Client: My target is a NIPSNAP family protein from Acinetobacter baumannii, and the site spans strands and neighbouring helices.

The target sequence is: MIYELRHYKFTPENWSKYLKLFNDKCLPIRLDNYGILKGKWNIEQDGYIHFYHLWQYESLEHRHLLRQELAKIQSWQEDFIQYAAPLIHEQDLKVLNLTDRNNNFNFQRNLNIYEIDCKGLCCTNLSVKAFSAI

My starting minibinder, of 87 residues, is: MKLLEIEILSLRILSKDDNSKKVEVLVRVTVLDDGKTYKFLAFFTKKDDEVTFEPDGDFYVEIDGKWYSGFELVEDALKEKVKELLN

The two are predicted to dock like this:
Amino acid sequence: MIYELRHYKFTPENWSKYLKLFNDKCLPIRLDNYGILKGKWNIEQDGYIHFYHLWQYESLEHRHLLRQELAKIQSWQEDFIQYAAPLIHEQDLKVLNLTDRNNNFNFQRNLNIYEIDCKGLCCTNLSVKAFSAI
Amino acid sequence: MKLLEIEILSLRILSKDDNSKKVEVLVRVTVLDDGKTYKFLAFFTKKDDEVTFEPDGDFYVEIDGKWYSGFELVEDALKEKVKELLN
């Protein structure tokens, strides 16, 4: 069981347009079939609206499969993405592990199954310049 | 023509068996035309010396007023770097 926290940045004008699309198109298309929405929040900071939305998946591999299937849905592309993508200034994400507040050691072992090792393989910052676009 | 700045922020091995690794890559792309910035997860499978890219629809670019998945624009660069980093 893993969680993905998504963070989008908007101008105030774009935020009101995006929130309507999120509620009217994104959520009805996704339902509980392409991740489970656990919560959504916003805050105004530095003249921008910061939108946070938390999604639950069985695993990162399952998330990958579900997002591939979501991308194939015609209404997702035509009714949501076409209108929503222009409104986003920045897109960020974090994958989160469930933290157990109980003293159950078996639960801690389950966290290790879902945990992404932040100290895993060496992170390499690589700038790749200039590709010809379609 | 789109000018993209592509940065690999982290690479993690999610699973491995005898001849195969499943790899998650955290990527940041900046579309230089409009300054839009995307962080997303890109997934690869490495079997022996072959790296296969598995797009999941989390990155978009504007071409002539319409928005498309941008993974095709970054695929070759990411494959090449993932293969290098896993050696």

How do they meet?

Consultant: All the structures and binding outcomes here are computed, not measured. The binder's third strand pairs with the target's backbone at His89 and Gln91. A binder loop sets Asp56 and Asp58 against target arginines, while binder Tyr60 and Trp67 rest on a target helix. Each trial mutates the best design so far, and only improvements carry forward.

Client: What is your verdict on Leu73Tyr/Lys81Glu?

Consultant: Favourable; predicted binding goes up. Both sit in the binder's helix. Position 73 trades target Ile134 for Cys122, and position 81 gives up a faint touch on target Thr124. The pose shifts, and binder Gly57 gains a backbone hydrogen bond to target Arg67. Neither mutation can be credited alone, and both carry forward.

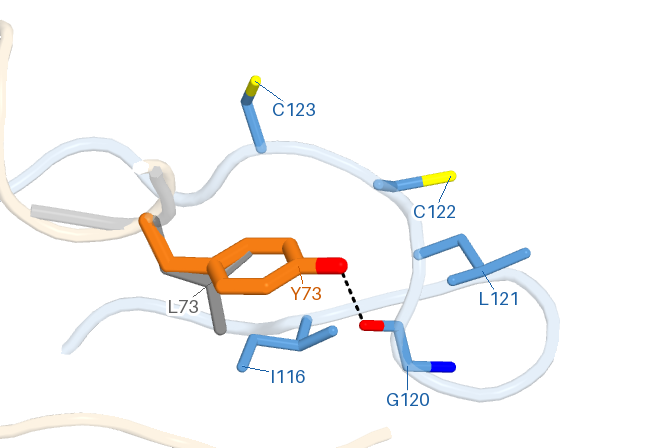
Leu73Tyr, with the old side chain gray and the new one orange, is shown with target Ile116, Gly120, Leu121, Cys122 and Cys123 in blue. Throughout, dashed lines are the polar contacts of just the one model drawn; the text goes by what most predictions agree on, which may be fewer bonds.

Client: Which way does Tyr60Phe/Ala77Val move affinity?

Consultant: Downward; predicted affinity drops sharply. In the binder's fifth strand, Phe60 lies against target Ile81 and Ala85 but lacks the hydroxyl that hydrogen-bonds to target Gln77. That loss may matter, though Val77, which makes no lasting target contact, could also strain the binder's helix.

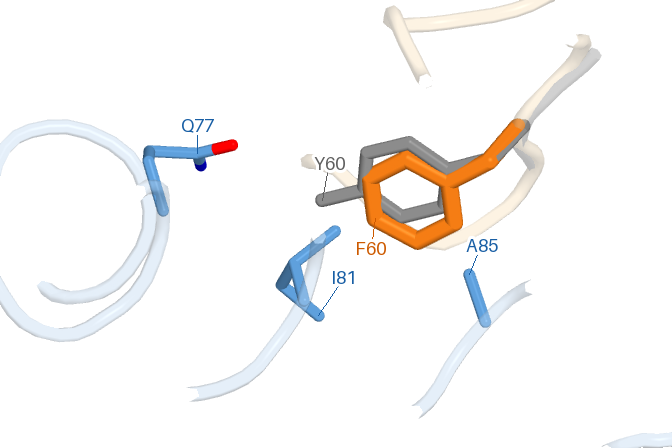
Tyr60Phe is shown with target Gln77, Ile81 and Ala85.

Client: Does Arg28Glu/Tyr38His damage binding?

Consultant: It does; modelled binding suffers. Binder position 38, in the third strand, still leans on target Gln91, and position 28 has no stable target contact with either charge. The pose shifts, but the contacts don't explain the decline.

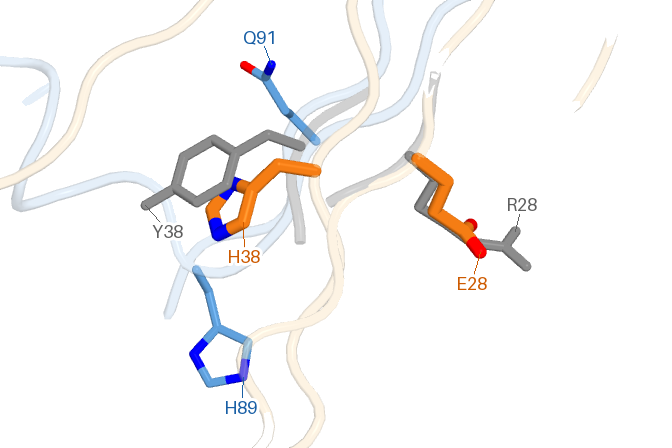
Tyr38His and Arg28Glu appear with target His89 and Gln91.

Client: How would you judge Glu7Gln/Glu54Arg?

Consultant: Very unfavourable; predicted binding falls a long way. Binder Arg54 gains a salt bridge to target Glu61, while position 7 loses only a marginal contact. However, the pose shifts, parting binder Leu14 from target Leu60 and Glu61, and binder Leu26 from target Leu93. The lost packing may outweigh the new charge pair.

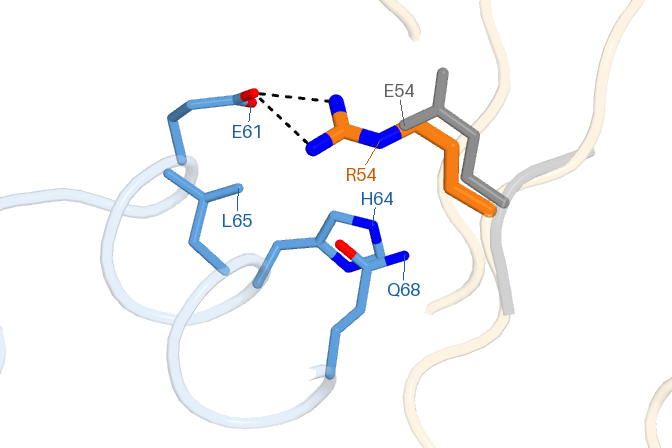
Glu54Arg is shown with target Glu61, His64, Leu65 and Gln68.

Client: Where does Lys39Leu/Glu54His send affinity?

Consultant: Steeply downward, by prediction. Beforehand, binder Lys39 pairs with the backbone of target Gln91 and forms a salt bridge to Asp92, while binder Glu54 hydrogen-bonds to target His64. Leucine cannot supply that bridge, but the variant has no reliable pose, so the cause is uncertain.

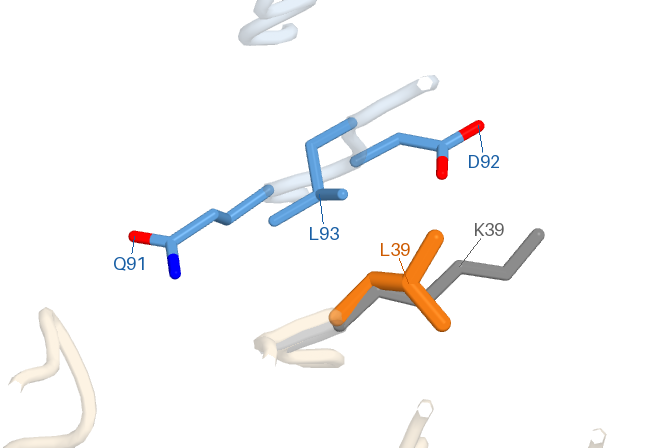
Lys39Leu is laid onto the earlier pose beside target Gln91, Asp92 and Leu93.

Client: Is Asp58Trp/Ile63Gln harmful to binding?

Consultant: It is; predicted binding suffers badly. The binder's Asp58 forms salt bridges with target Arg6, Arg63 and Arg67. Bulky, neutral tryptophan keeps only the backbone hydrogen bond to target Gln91, in a different pose. Binder position 63 has no lasting contact either way, so the missing carboxylate is the likelier cause.

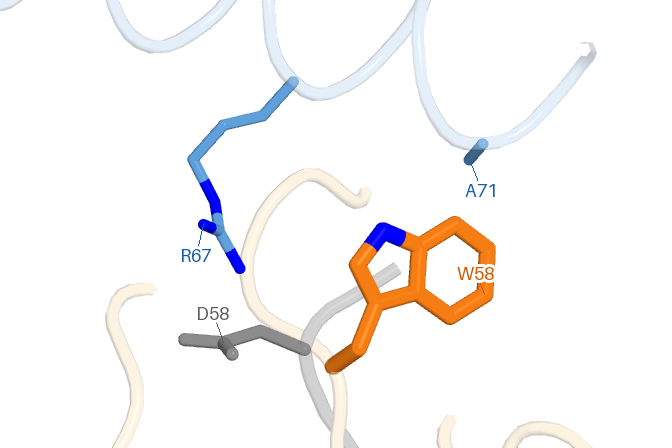
Asp58Trp appears with target Arg67 and Ala71.

Client: What verdict does Leu4Ile/Glu54Arg get?

Consultant: Strongly unfavourable; computed binding goes far down. In a different pose, binder Ile4 settles against target Ile134, where leucine had only glancing contacts elsewhere, and binder Arg54 again bridges to target Glu61. Its recurrence casts suspicion on that arginine without isolating it.

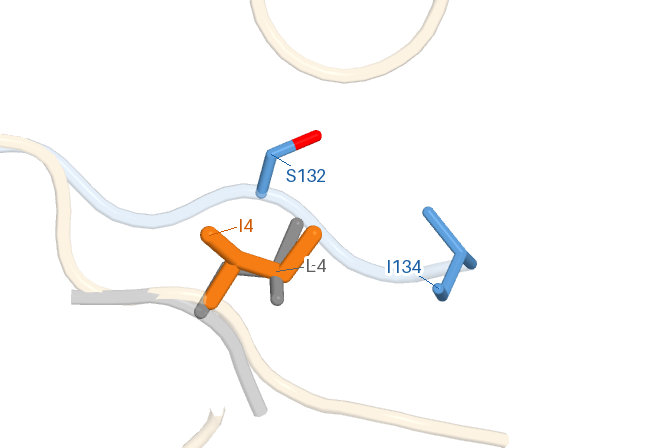
Leu4Ile is shown with target Ser132 and Ile134.

Client: Predict the direction for Asp56Ser/Glu81Ala.

Consultant: Downward; affinity is expected to drop. Binder Asp56 bridges to target Arg63, hydrogen-bonds to His64 and nestles against Arg67 and Gln68. Serine only grazes target His64 and Gln68, and the pose changes. Binder position 81 has no steady contact before or after, which points toward the loop's lost acid.

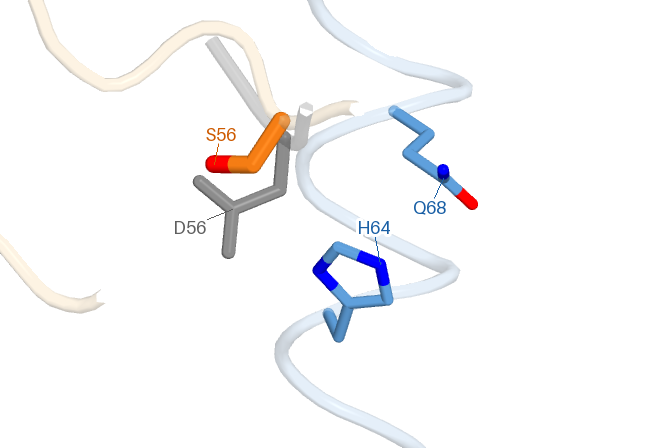
Asp56Ser appears with target His64 and Gln68.

Client: Does Leu32Phe/Lys39Arg hurt binding?

Consultant: It does; predicted binding weakens. Binder Arg39 keeps lysine's interactions with target Gln91 and Asp92, and Phe32, in a binder loop, gains contact with target Phe131. The pose is different, but these contacts offer no clear reason for the loss.

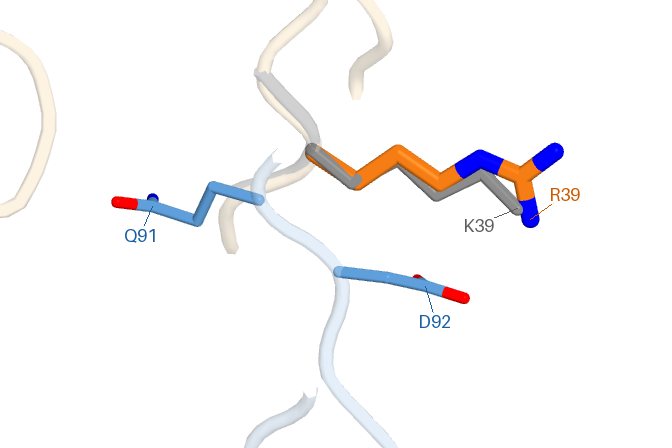
Lys39Arg is shown with target Gln91 and Asp92.

Client: How do you rate Met1Pro/Lys2Pro?

Consultant: Very unfavourable; modelled binding falls sharply. The original residues hardly engage the target, and neither proline holds a contact. Proline at position 2 removes a backbone hydrogen-bond donor and may distort the binder's first strand. The pose shifts, and the losses include binder Pro55's backbone bond to target Gln68.

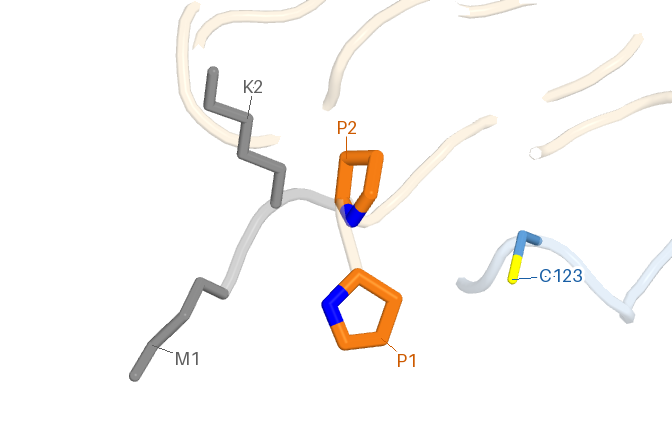
Met1Pro and Lys2Pro appear with target Cys123.

Client: Which way does affinity go with Phe43Arg/Ala77Tyr?

Consultant: Downward, in the prediction. Binder Arg43 keeps phenylalanine's contact with target His64 and adds a salt bridge to Glu61, while binder Tyr77 reaches target Gly120. Yet the shifted pose breaks hydrogen bonds from binder Asp56 and Gly57 to target His64 and Arg67. Disturbing that loop may cost more than the additions return.

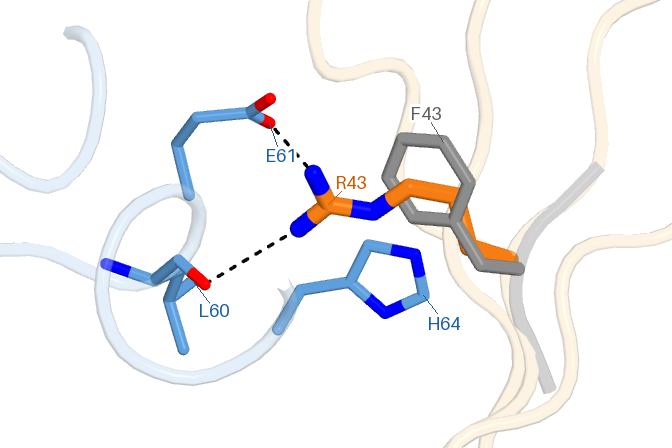
Phe43Arg is shown with target Leu60, Glu61 and His64.

Client: Assess whether Tyr60Lys/Tyr73Phe damages binding.

Consultant: It does, severely, in the model. Binder Lys60 still hydrogen-bonds to target Gln77 and touches Ile81. Binder position 73 leaves target Cys122 and only skims Ala130 and Ser132 in a different pose. Tyrosine's combination of ring and hydroxyl may matter at either position.

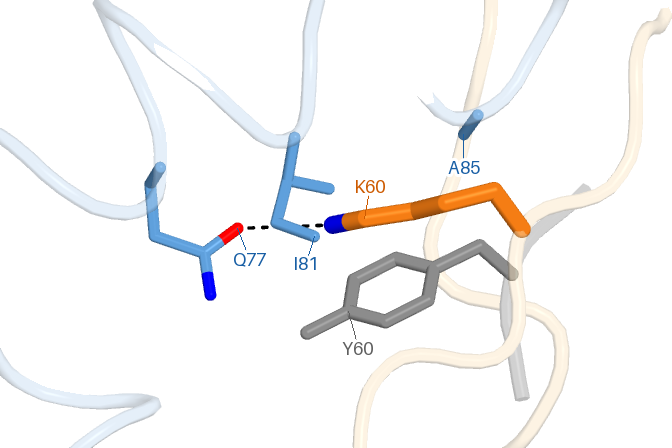
Tyr60Lys appears with target Gln77, Ile81 and Ala85.

Client: Your verdict on Leu9Glu/Phe40Tyr?

Consultant: Strongly unfavourable; predicted binding goes far down. Both binder strand positions only brush the target, before and after. The shifted pose separates binder Leu14 from target Glu61, but the contacts don't account for so large a fall.

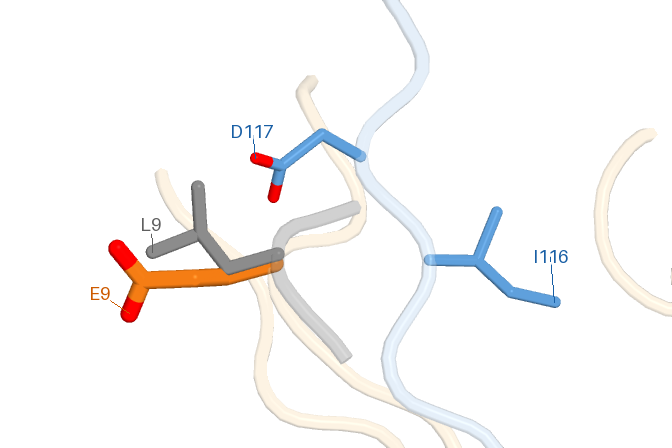
Leu9Glu is shown with target Ile116 and Asp117.

Client: How does Leu9His/Asp56Gln shift affinity?

Consultant: Downward; a large drop is expected. Binder Gln56 replaces the salt bridge to target Arg63 with a hydrogen bond and loses contact with Arg67 and Gln68. Binder position 9 loses a faint contact, and the pose changes. As with serine, polarity without charge seems insufficient at 56, though His9 may contribute.

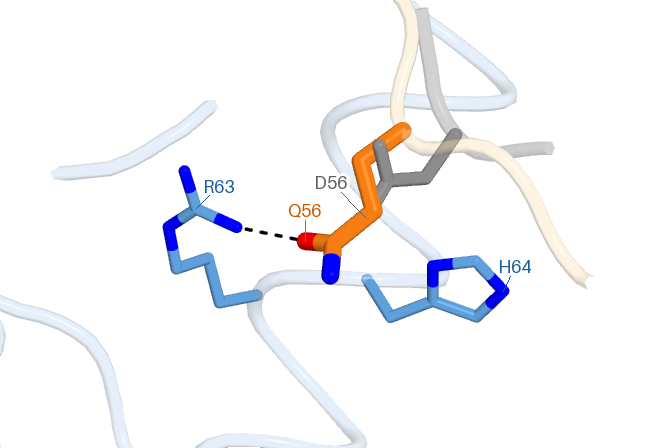
Asp56Gln appears with target Arg63 and His64.

Client: Does Leu4Val/Leu14Met impair binding?

Consultant: It does; computed binding declines. In the binder's first strand, Met14 preserves leucine's contacts with target Leu60 and Glu61, and position 4 stays marginal, now near target Phe131. The pose shifts, with no obvious cause for the decline.

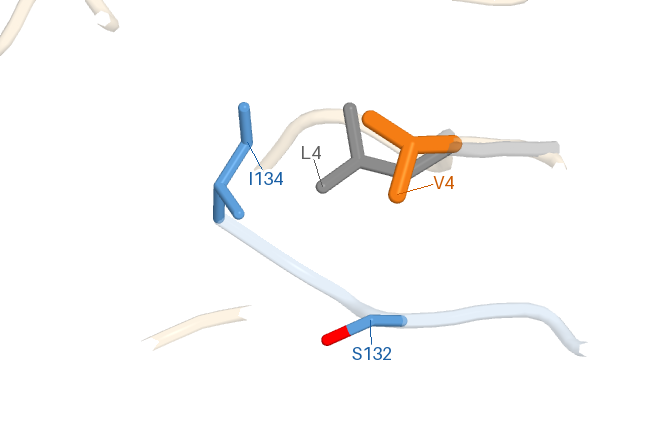
Leu4Val is shown with target Ser132 and Ile134.

Client: What is your judgement of Leu14Met/Lys36Gly?

Consultant: Unfavourable; predicted binding goes down. Binder Gly36 loses lysine's hydrogen bond to the backbone of target Pro86, and binder Met14 retains target Leu60 but not Glu61. Despite gains elsewhere, binder Asp58 also loses its bond to target Gln91. Flexible glycine may loosen the third strand, although methionine could share the blame.

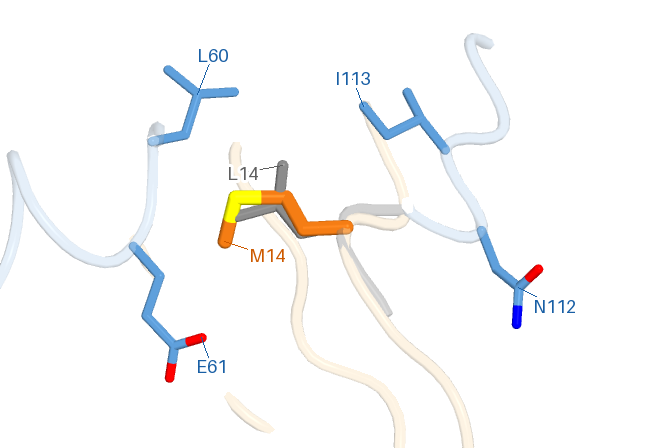
Leu14Met appears with target Leu60, Glu61, Asn112 and Ile113.

Client: In which direction does Leu4Ile/Phe43Lys take affinity?

Consultant: Far downward, by prediction. Binder Ile4 gains backbone pairing with target Tyr114, and binder Lys43 still touches target His64. But binder Leu14 and Leu26 lose their packing around target Leu60 and Leu93. As with arginine, a charge at 43 may be a poor substitute for the aromatic ring.

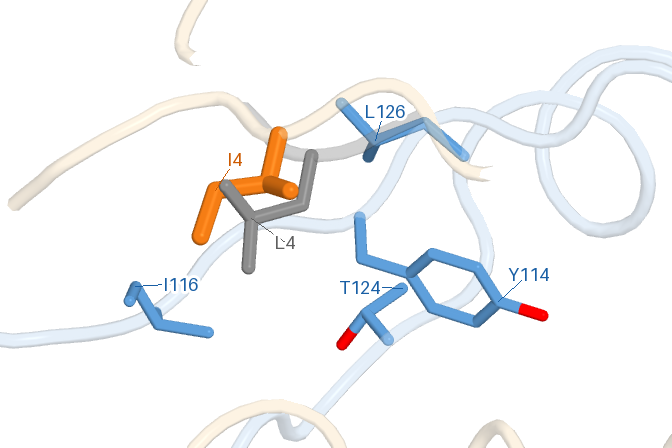
Leu4Ile is shown with target Tyr114, Ile116, Thr124 and Leu126.

Client: Does Arg12Gln/Lys36Arg damage binding?

Consultant: It doesn't; predicted binding improves. Binder Arg36 gives up lysine's packing against target His89 but hydrogen-bonds to the backbone of Ile88 as well as Pro86, plausibly because its broad guanidinium group can span carbonyls. Binder position 12 eases off target Leu60. The pose is different and neither mutation is isolated; both carry forward.

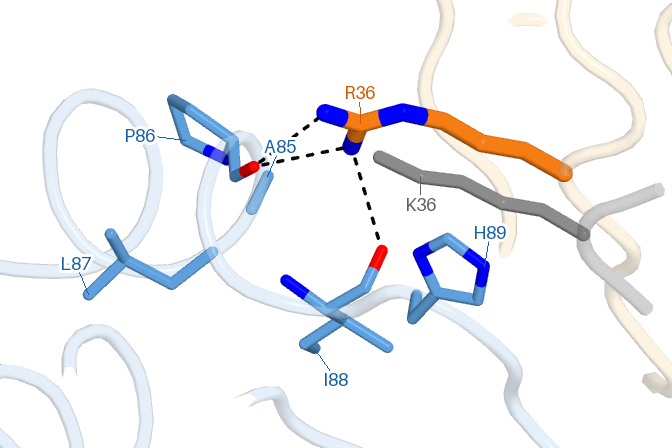
Lys36Arg appears with target Ala85, Pro86, Leu87, Ile88 and His89.

Client: What verdict would you give Ile13Leu/Lys39Thr?

Consultant: Unfavourable; modelled binding goes down. Binder Thr39 keeps the backbone pairing with target Gln91 but offers Asp92 a hydrogen bond in place of a salt bridge. Binder position 13 loses its hold on target Leu121 as the pose shifts. Either loss could be responsible.

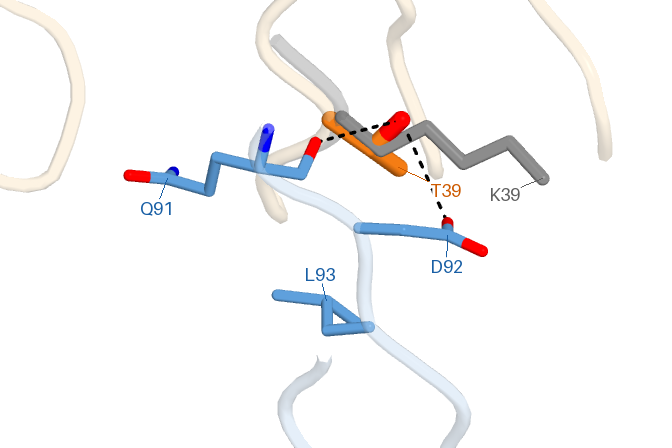
Lys39Thr is shown with target Gln91, Asp92 and Leu93.

Client: Which design is best overall?

Consultant: The one carrying Arg12Gln/Lys36Arg/Leu73Tyr/Lys81Glu, which is predicted to bind far better than the start: MKLLEIEILSLQILSKDDNSKKVEVLVRVTVLDDGRTYKFLAFFTKKDDEVTFEPDGDFYVEIDGKWYSGFEYVEDALKEEVKELLN

In its confidently modelled interface, the binder's first strand pairs along the target strand from Leu126 to Ile134. Binder Tyr73 now rests on target Ile134, and binder Glu81 on target Val128.

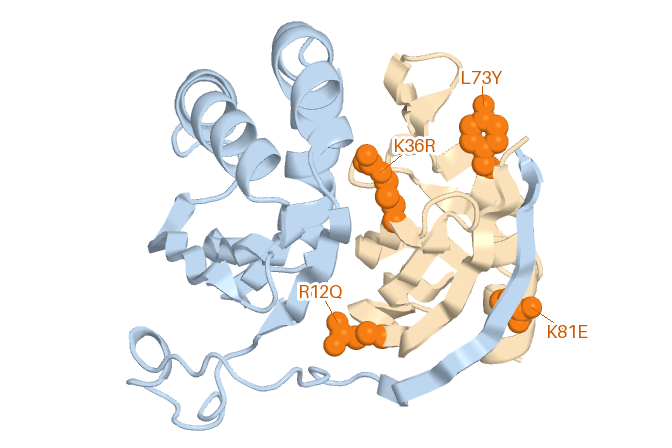
The whole complex shows the target in pale blue and the binder in pale orange, with side chains that differ from the start as orange spheres.

Client: So what does this target want from a binder?

Consultant: The mutations come in pairs, so individual preferences are inferences. The predictions favour an acidic binder loop, with Asp56 and Asp58 facing the target's cluster of Arg6, Arg63 and Arg67. They favour backbone pairing through the binder's first and third strands, with Arg36 donating hydrogen bonds to the target backbone and Lys39 meeting target Asp92.

Around these, they favour hydrophobic binder Ile13 and Leu14 against target Leu121 and Leu60, aromatic Phe43 against target His64, and Tyr60 offering both a ring to target Ile81 and a hydroxyl to target Gln77.

They argue against neutralising the binder's loop, placing positive charges at its positions 43 or 54, or starting it with prolines. A new salt bridge is no assurance of better predicted binding when established packing or hydrogen bonds are lost along the way.